The starting design was an antibody Fv of 232 residues, set against a RelE/ParE family toxin from a type II toxin-antitoxin system of Pseudomonadota.

Target sequence: MPRVDLTHDADDDLEKIFDHLARFDAKNAAAKVREIHRELSVLAQSPMIGRPLSGDIRELLIGKRPHGYTARYRYTRGGIVLILSIRSQRQG

Starting design: VH: QVQLQQSGAELVKPGASVKLSCKASGYSFSYRRMHWVKQRPGQGLEWIGEILPSLGAANYNQIFEGKATLTVDKSSTTAYLQLSSLTSEDSAVYYCARSDNEDGFLAYWGQGTSVTVSS VL: DIVMTQSPSSLTVTAGEKVTMTCKSSQSLLNKDTGVNLLTWYQQIPGQPPKLLIYWASTRASGVPDRFTGSGSGTDFTLTISSVQAEDLAVYYCQNILSLPMTFGVGTKLELK

Folding the sequences together gives this model.
Amino acid sequence: MPRVDLTHDADDDLEKIFDHLARFDAKNAAAKVREIHRELSVLAQSPMIGRPLSGDIRELLIGKRPHGYTARYRYTRGGIVLILSIRSQRQG
Amino acid sequence: QVQLQQSGAELVKPGASVKLSCKASGYSFSYRRMHWVKQRPGQGLEWIGEILPSLGAANYNQIFEGKATLTVDKSSTTAYLQLSSLTSEDSAVYYCARSDNEDGFLAYWGQGTSVTVSS
Amino acid sequence: DIVMTQSPSSLTVTAGEKVTMTCKSSQSLLNKDTGVNLLTWYQQIPGQPPKLLIYWASTRASGVPDRFTGSGSGTDFTLTISSVQAEDLAVYYCQNILSLPMTFGVGTKLELK
């Protein structure tokens, strides 16, 4: 299976998402992080499904606004899906 | 400088287990995959598997499932290969090698660890 | 699994000769999305670990002399040494890096004389 790797920054983003949600409900925070991982794993099968942004960066929408997330990633020349950031979707 | 320093030669008995180490330095250990490669005497190279230290997640060549276990210790930037239920077929040199998450190829190799399984 | 077949198994040549060896994969190594052939060549001098030689089928690694040329696409790849030197005596391995397991060929041994 193609590999999906998180950068240091994306890993930090995911930790921040967990920490924020865990202040209210640790079980919901863990479930959300598992959902994000599951959605990112789709890129292993379909690395080009994300919307092109600029250069070789693509954007994958995870979940539904306003409670979803946006992952920015590259499909590297070496055949690796490299997750650059994970941000909460803006409501506007 | 990237350096991969492997543990010393092992002489072990059939049926035993052995744990080989690969100490990494000179790069961000957590975010680069470490690979392990087997080479029996006078033979070619076999890819055992890879591990991404940040996730602790390993992928194995299916012929090594049940034989090989890949782990890491992030605090010591050390990768490990454990081999179980050793037989003479496990006598080989074992290499660790690092890939880049951009390039995919194995640019950096350790010096190899010789494992000899003898009765 | 992608099977990598190298030929010949060995070559004996004189210094200064041109050498060509082949690597064939059981499936295309072309990544359709990036246009890159994910085939790597390694050189292993006896008693040493393998050393990266050519990556992405045709790009020389840093420090590799320009007498080494990788070429090919899809399933058929070649490594050419335009003028063999004594230090080129080694086993040359190709490797699939498109998919797991990252299989190697069995190698081509280059000998002088």
């Amino acid at each position: 299976m193609p590999r999906v790797d998180l950068t240091h920054d994306a890993d930090d983003d995911l930790e921040k998402i967990f920490d924020h949600l865990a202040r209210f409900d640790a079980k919901n925070a863990a479930a959300k992080v598992r959902e994000i991982h599951r959605e990112l794993s789709v890129l292993a099968q379909s690395p080009m499904i994300g919307r092109p942004l600029s250069g070789d960066i693509r954007e994958l929408l995870i979940g539904k606004r306003p409670h979803g997330y946006t992952a920015r990633y590259r499909y590297t020349r070496g055949g690796i899906v490299l997750i650059l950031s994970i941000r909460s979707q803006r409501q506007g | 400088q990237v350096q991969l320093q492997q543990s010393g030669a092992e002489l072990v008995k059939p049926g035993a287990s052995v744990k080989l180490s690969c100490k990494a330095s000179g790069y961000s250990f957590s975010y680069r995959r470490m690979h392990w490669v087997k080479q029996r005497p006078g033979q070619g190279l076999e890819w055992i598997g890879e591990i991404l230290p940040s996730l602790g997640a390993a992928n194995y060549n299916q012929i090594f499932e049940g034989k090989a276990t890949l782990t890491v210790d992030k605090s010591s930037t050390t990768a490990y290969l454990q081999l179980s239920s050793l037989t003479s077929e496990d006598s080989a040199v074992y290499y660790c090698a690092r890939s880049d998450n951009e390039d995919g190829f194995l640019a950096y190799w350790g010096q190899g660890t010789s494992v000899t399984v003898s009765s | 699994d992608i099977v990598m077949t190298q030929s010949p198994s060995s070559l004996t040549v004189t210094a200064g000769e041109k050498v060509t060896m082949t690597c064939k994969s059981s499936q295309s190594l072309l990544n359709k999305d990036t246009g890159v052939n994910l085939l790597t060549w390694y050189q292993q001098i006896p008693g040493q670990p393998p050393k990266l030689l050519i990556y992405w089928a045709s790009t020389r690694a840093s420090g590799v002399p320009d007498r080494f040329t990788g070429s090919g696409s899809g399933t058929d790849f070649t490594l050419t040494i335009s003028s063999v030197q004594a230090e080129d005596l080694a086993v040359y391995y190709c490797q699939n890096i498109l998919s797991l397991p990252m299989t190697f060929g069995v190698g081509t041994k280059l000998e002088l004389k």

Binding was never measured; every structure and outcome here was computed. Numbering runs sequentially along each chain, not by an antibody scheme. Binder residues carry VH or VL, and residues without a prefix belong to the target.

VH supplied the salt bridges: VH R33 to D5, VH E50 to R3 and VH E102 to R74. Around them, VH Y31 lay against T7 and H8, VH L52 against D5 and VH N101 against L82. VL mainly covered Y75 and the loop after it, using VL N31, VL D33, VL T34, VL L38 and VL W56, while VL L100 rested on R3. Each variant was made from the best design so far, called the baseline, and compared with it.

The first edit was VH D103L in CDR-H3, where the aspartate only grazed G78. The prediction was that it left the binder holding the target less tightly, so it was dropped. The leucine grazed G78 too, and the contacts did not explain the loss.

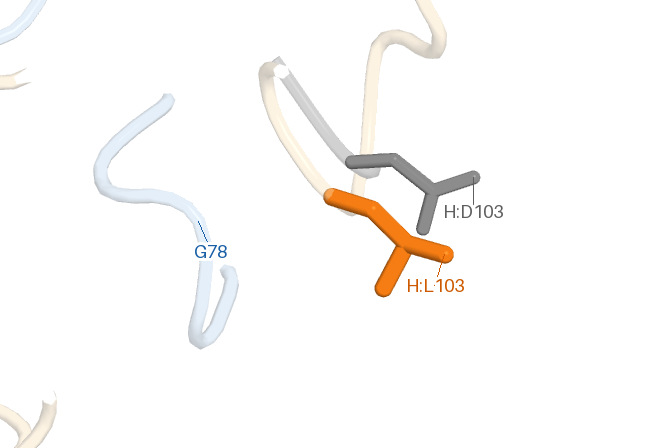
VH D103L beside target G78, with the old side chain in gray, the new one in orange and the target in blue. In every panel, a dashed line is a polar contact in that particular model; the text counts only contacts that most of the models share.

VH Y31R replaced the CDR-H1 tyrosine that lay against T7 and H8 and hydrogen-bonded to D11. Judged against the baseline, it conferred greatly diminished predicted binding and was discarded. The variant could not be placed reliably on the target. Arginine might seem a natural partner for D11, but it probably could not replace a flat ring resting on the start of the helix.

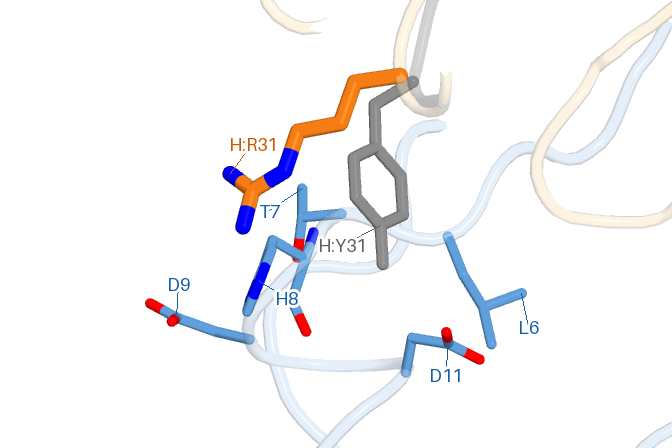
VH Y31R, overlaid on the baseline pose, with target T7, H8 and D11.

VH E102F changed the CDR-H3 glutamate that paired with R74 and made backbone hydrogen bonds to T76 and G78. Carrying it, the Fv was predicted to be a weaker binder, and the baseline stood. The phenylalanine kept the T76 bond and packed against L82, but the salt bridge and its G78 bond were gone. Nearby, VH N101 lost L82, and VH D103 gained a hydrogen bond to the G78 backbone. The new contacts apparently did not repay the loss of the old ones.

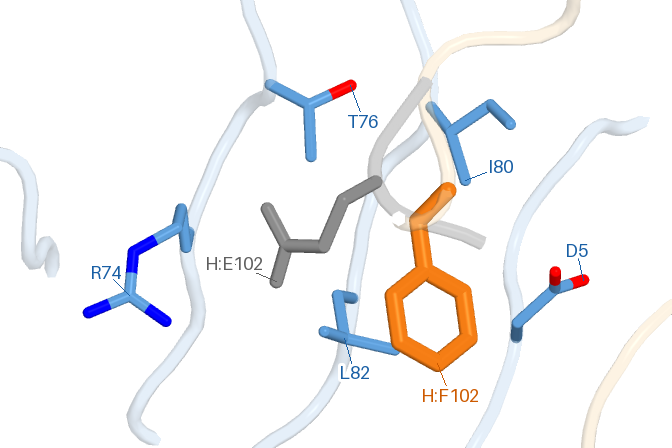
VH E102F among target D5, R74, T76, I80 and L82.

VL T34E put an acid in place of the CDR-L1 threonine that sat against Y75 and R77. This variant was predicted to be far less able to bind and was set aside. No dependable pose emerged. Despite the positive charge of R77, a carboxylate may have been poorly suited to lying against an aromatic ring and the arginine's hydrocarbon stem.

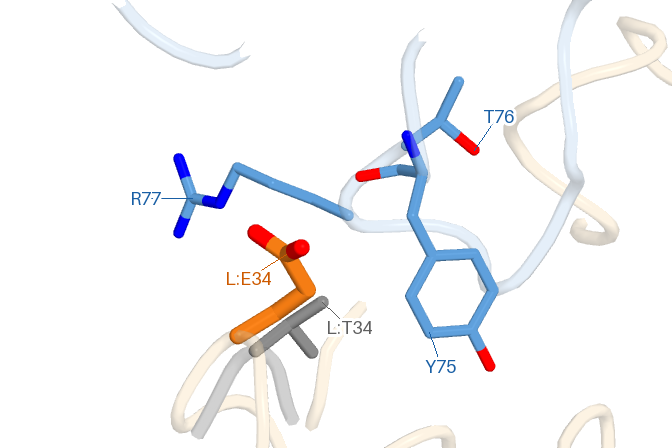
VL T34E, overlaid on the baseline pose, with target Y75, T76 and R77.

VL N31W enlarged a CDR-L1 asparagine that both touched Y75 and hydrogen-bonded to it. In the prediction, the edit left the binder gripping much less tightly, and it was not kept. Its contacts could not be read with confidence. Tryptophan was plausibly too bulky to reproduce the short polar link.

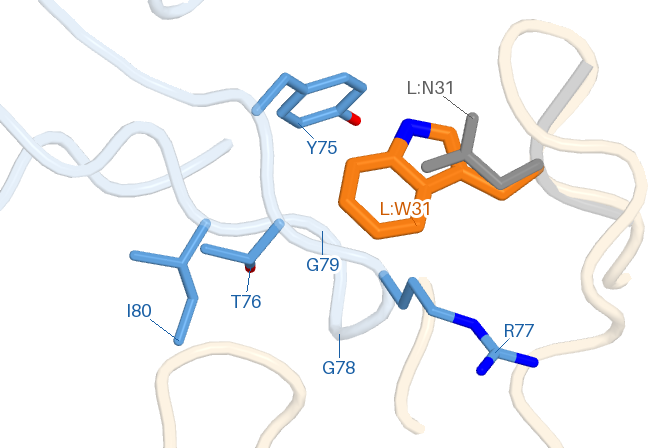
VL N31W, overlaid on the baseline pose, with target Y75 through I80.

VL N31H tried a smaller, more polar ring at the same contact with Y75. Relative to the baseline, it conferred sharply reduced computed binding and was rejected. The placement was again uncertain. Histidine can form hydrogen bonds, so the two results together suggested that the site depended on the particular size and geometry of asparagine.

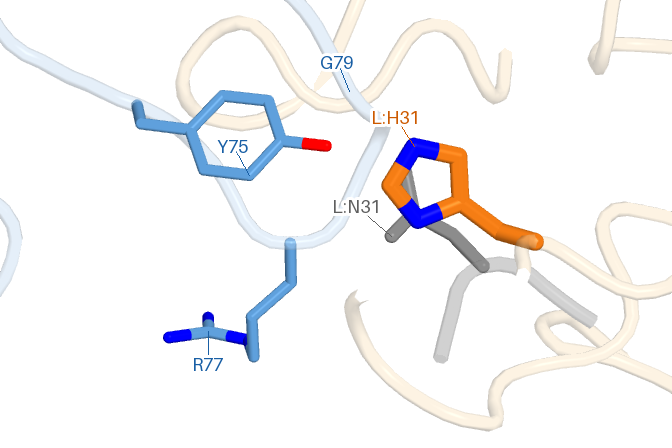
VL N31H with target Y75, R77 and G79.

VL T34I returned to the threonine lying against Y75 and R77. With isoleucine there, the Fv was predicted to be a stronger binder, and it became the baseline. The new side chain touched the same partners. Isoleucine keeps threonine's branched shape but trades the hydroxyl for more hydrocarbon, which likely matched the ring and the arginine stem better. That reading also fitted the glutamate result.

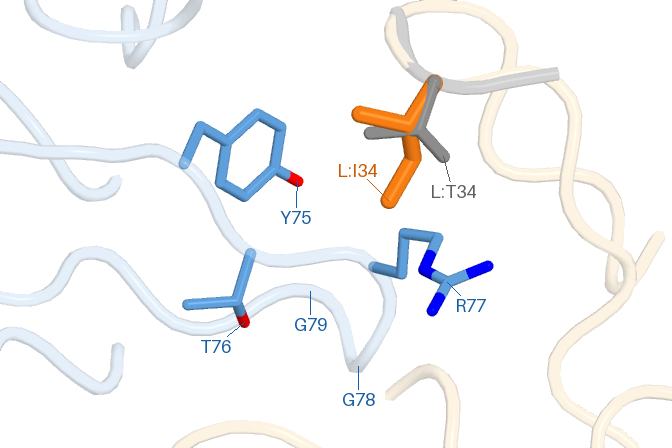
VL T34I with target Y75 through G79.

VH A57D and VH D103L were made together. The alanine, in CDR-H2, had no lasting contact with the target, and the aspartate only brushed G78. The pair was expected to leave the binder much less able to bind, and neither edit was retained. There was no trustworthy pose to inspect. The leucine had already been unfavorable alone, but the share of this larger loss owed to each edit remained unknown.

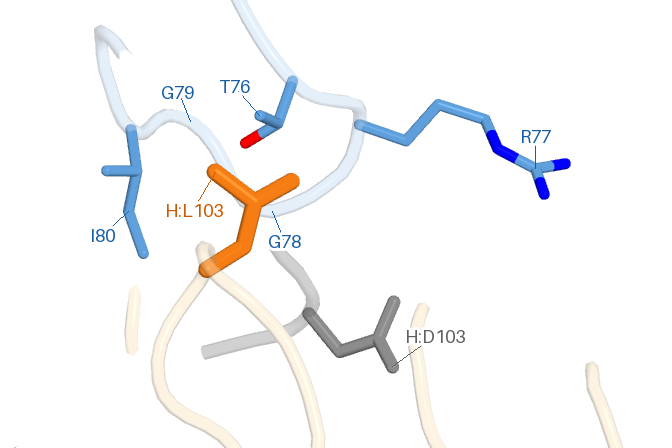
VH D103L, overlaid on the baseline pose, with target T76 through I80.

VH R33H altered the CDR-H1 arginine that formed a salt bridge with D5 while lying against the like-charged R3. The modelled result was far looser binding, so the arginine stayed. The variant found no well-defined position. Histidine is shorter and mostly neutral, and losing the bridge to D5 probably cost more than any relief of repulsion from R3 returned.

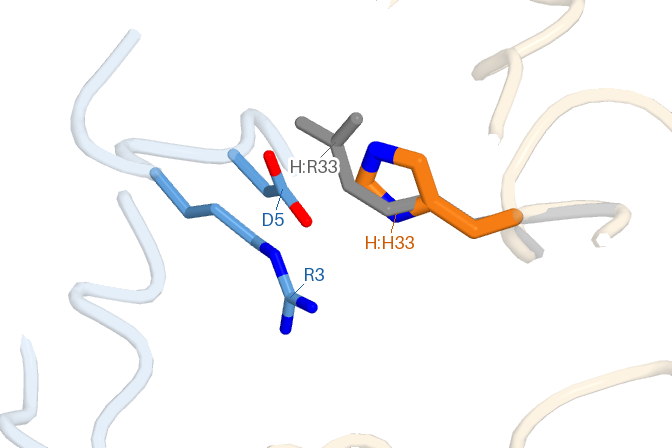
VH R33H, overlaid on the baseline pose, with target R3 and D5.

VH H35Y in CDR-H1 came with VH L52R in CDR-H2. In this baseline the histidine scarcely reached R3, and the leucine touched D5 only lightly. By comparison, the pair conferred much poorer predicted binding and was abandoned. The complex was too uncertain to show contacts. Either larger side chain could have disturbed the charge pairs at R3 and D5, but the effects were not separated.

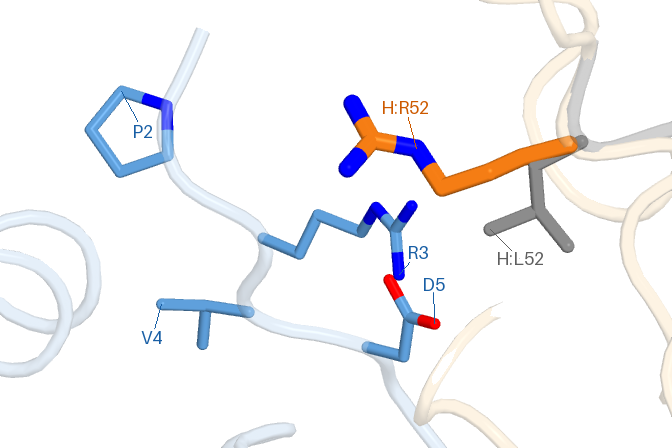
VH L52R, overlaid on the baseline pose, with target P2 through D5.

VH N101M was combined with VL D33W. The asparagine had rested on L82, and the CDR-L1 aspartate on M48 and Y75. Carrying both edits, the Fv was computed to be a far weaker binder, and the baseline held. No reliable arrangement was found. Hydrophobic residues facing hydrophobic partners must still fit, and one or both may have been too large.

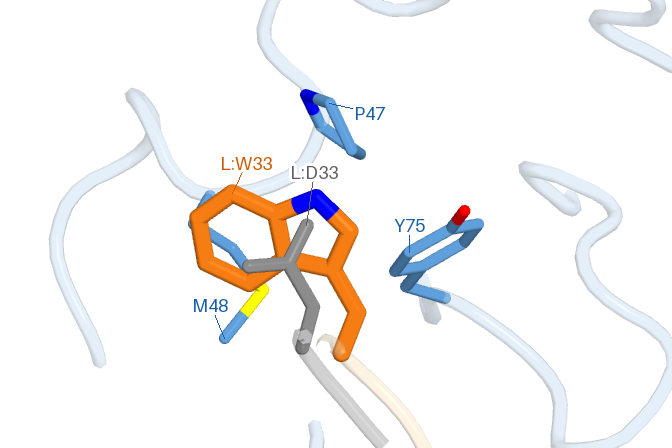
VL D33W, overlaid on the baseline pose, with target P47, M48 and Y75.

VH D103S and VL I34D changed the aspartate skirting G78 and the isoleucine against Y75 and R77. This variant was predicted to be much less capable of binding and went no further. Its pose was unresolved. The result echoed VL T34E, consistent with an acid being unwelcome at that position, although the serine could also have contributed.

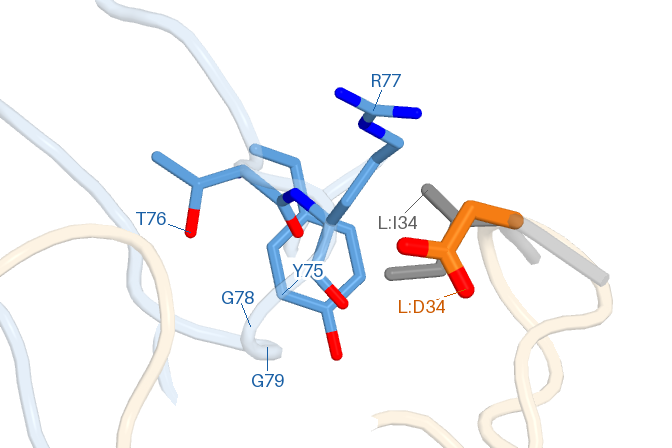
VL I34D, overlaid on the baseline pose, with target Y75 through G79.

VH L106M exchanged a CDR-H3 leucine that made no consistent contact with the target. The edit left predicted binding about as tight as before and was not adopted. Methionine did not engage the target either, so this conservative swap presumably had little to act on.

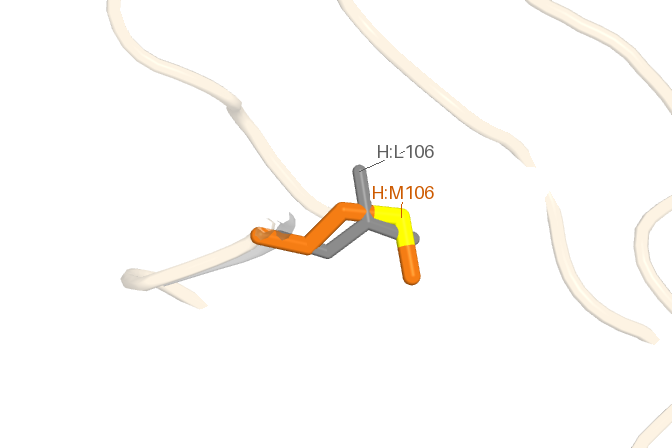
VH L106M, with no target residue near enough to draw.

VH Y31R was then tried on the baseline containing VL T34I, where the tyrosine lay against T7, H8 and D11 and hydrogen-bonded to D11. Judged against that design, it conferred greatly weakened computed binding, and the tyrosine was retained. Once more the variant could not be positioned with confidence. The gain in VL apparently did not make the ring dispensable.

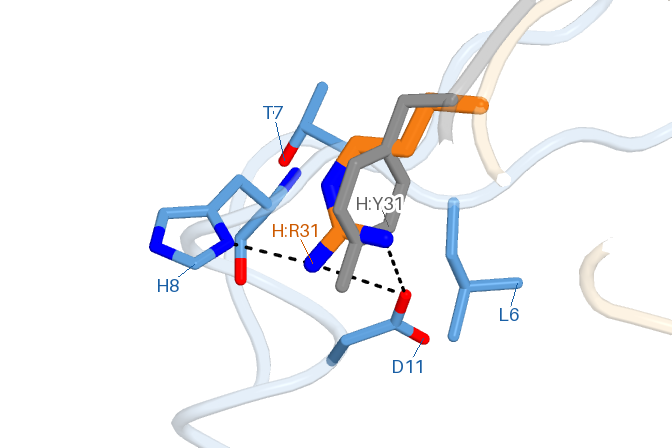
VH Y31R with target L6, T7, H8 and D11.

VH N101P replaced the CDR-H3 asparagine that rested on L82. Carrying proline, the Fv was predicted to be a stronger binder and became the new baseline. The proline packed against both I80 and L82, and its backbone hydrogen-bonded to T76. Its neighbor VH E102 gave up its own backbone bond to T76, along with packing against T76 and L82. The compact nonpolar ring probably suited this hydrophobic strand surface, and it may also have stiffened the loop.

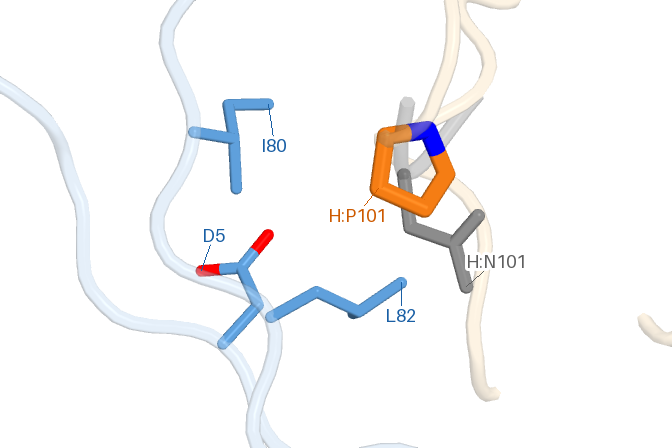
VH N101P with target D5, I80 and L82.

VH S28G removed a CDR-H1 serine side chain that had no regular partner on the target. The variant was expected to be about as able to bind as the baseline, which stayed unchanged. Glycine likewise formed no persistent contact, suggesting that this position lay outside the working interface.

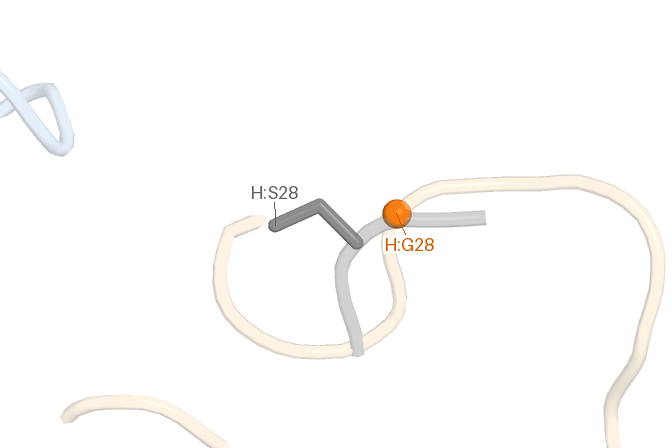
VH S28G, with no target residue close enough to show.

VH S54V in CDR-H2 was paired with VL V36Q in CDR-L1. The serine had only brushed D11, and the valine had only brushed R77. Together the edits were predicted to leave the binder holding the target more tightly, and both were kept. VH V54 now packed against D11, and VL Q36 hydrogen-bonded to the R77 backbone. Elsewhere, VH P101 gained D5 and lost I80, while VL N31 stopped packing against Y75 but kept its hydrogen bond. Firming up marginal contacts plausibly explained the gain, though neither edit could be credited alone.

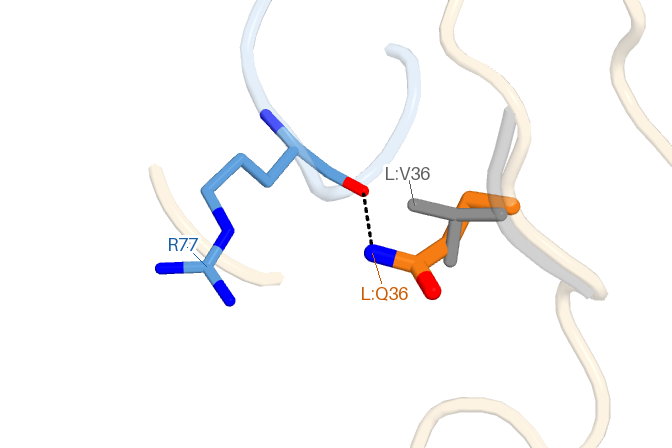
VL V36Q with target R77.

The best design overall therefore carried VH S54V, VH N101P, VL T34I and VL V36Q. Its predicted binding was far better than that of the start, and its interface was modelled with confidence.

Final design: VH: QVQLQQSGAELVKPGASVKLSCKASGYSFSYRRMHWVKQRPGQGLEWIGEILPVLGAANYNQIFEGKATLTVDKSSTTAYLQLSSLTSEDSAVYYCARSDPEDGFLAYWGQGTSVTVSS VL: DIVMTQSPSSLTVTAGEKVTMTCKSSQSLLNKDIGQNLLTWYQQIPGQPPKLLIYWASTRASGVPDRFTGSGSGTDFTLTISSVQAEDLAVYYCQNILSLPMTFGVGTKLELK

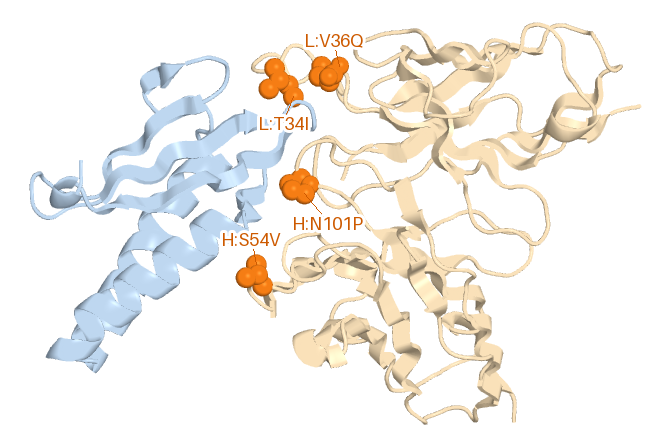
The whole final complex, with the target in pale blue, the binder in pale orange and the side chains that differ from the start as orange spheres.

Taken together, the predictions favored a binder that kept its polar anchors. These were the ring and hydroxyl of VH Y31 at T7, H8 and D11, the long positive side chain of VH R33 at D5, the acid of VH E102 at R74, and the small amide of VL N31 at Y75. VH E50 also paired with R3 in the final complex, though it was never varied.

Around those anchors, the predictions favored compact nonpolar side chains: isoleucine at VL 34 against Y75 and R77, and proline at VH 101 against L82. Valine at VH 54 beside D11 and glutamine at VL 36 reaching the R77 backbone were favored as a pair. The predictions disfavored an acid at VL 34, rings at VL 31, leucine at VH 103, and trading a salt bridge for an aromatic side chain. A nearby opposite charge was a poor guide on its own, since both arginine near D11 and glutamate near R77 sharply lowered predicted binding when they displaced a residue already packed against the target.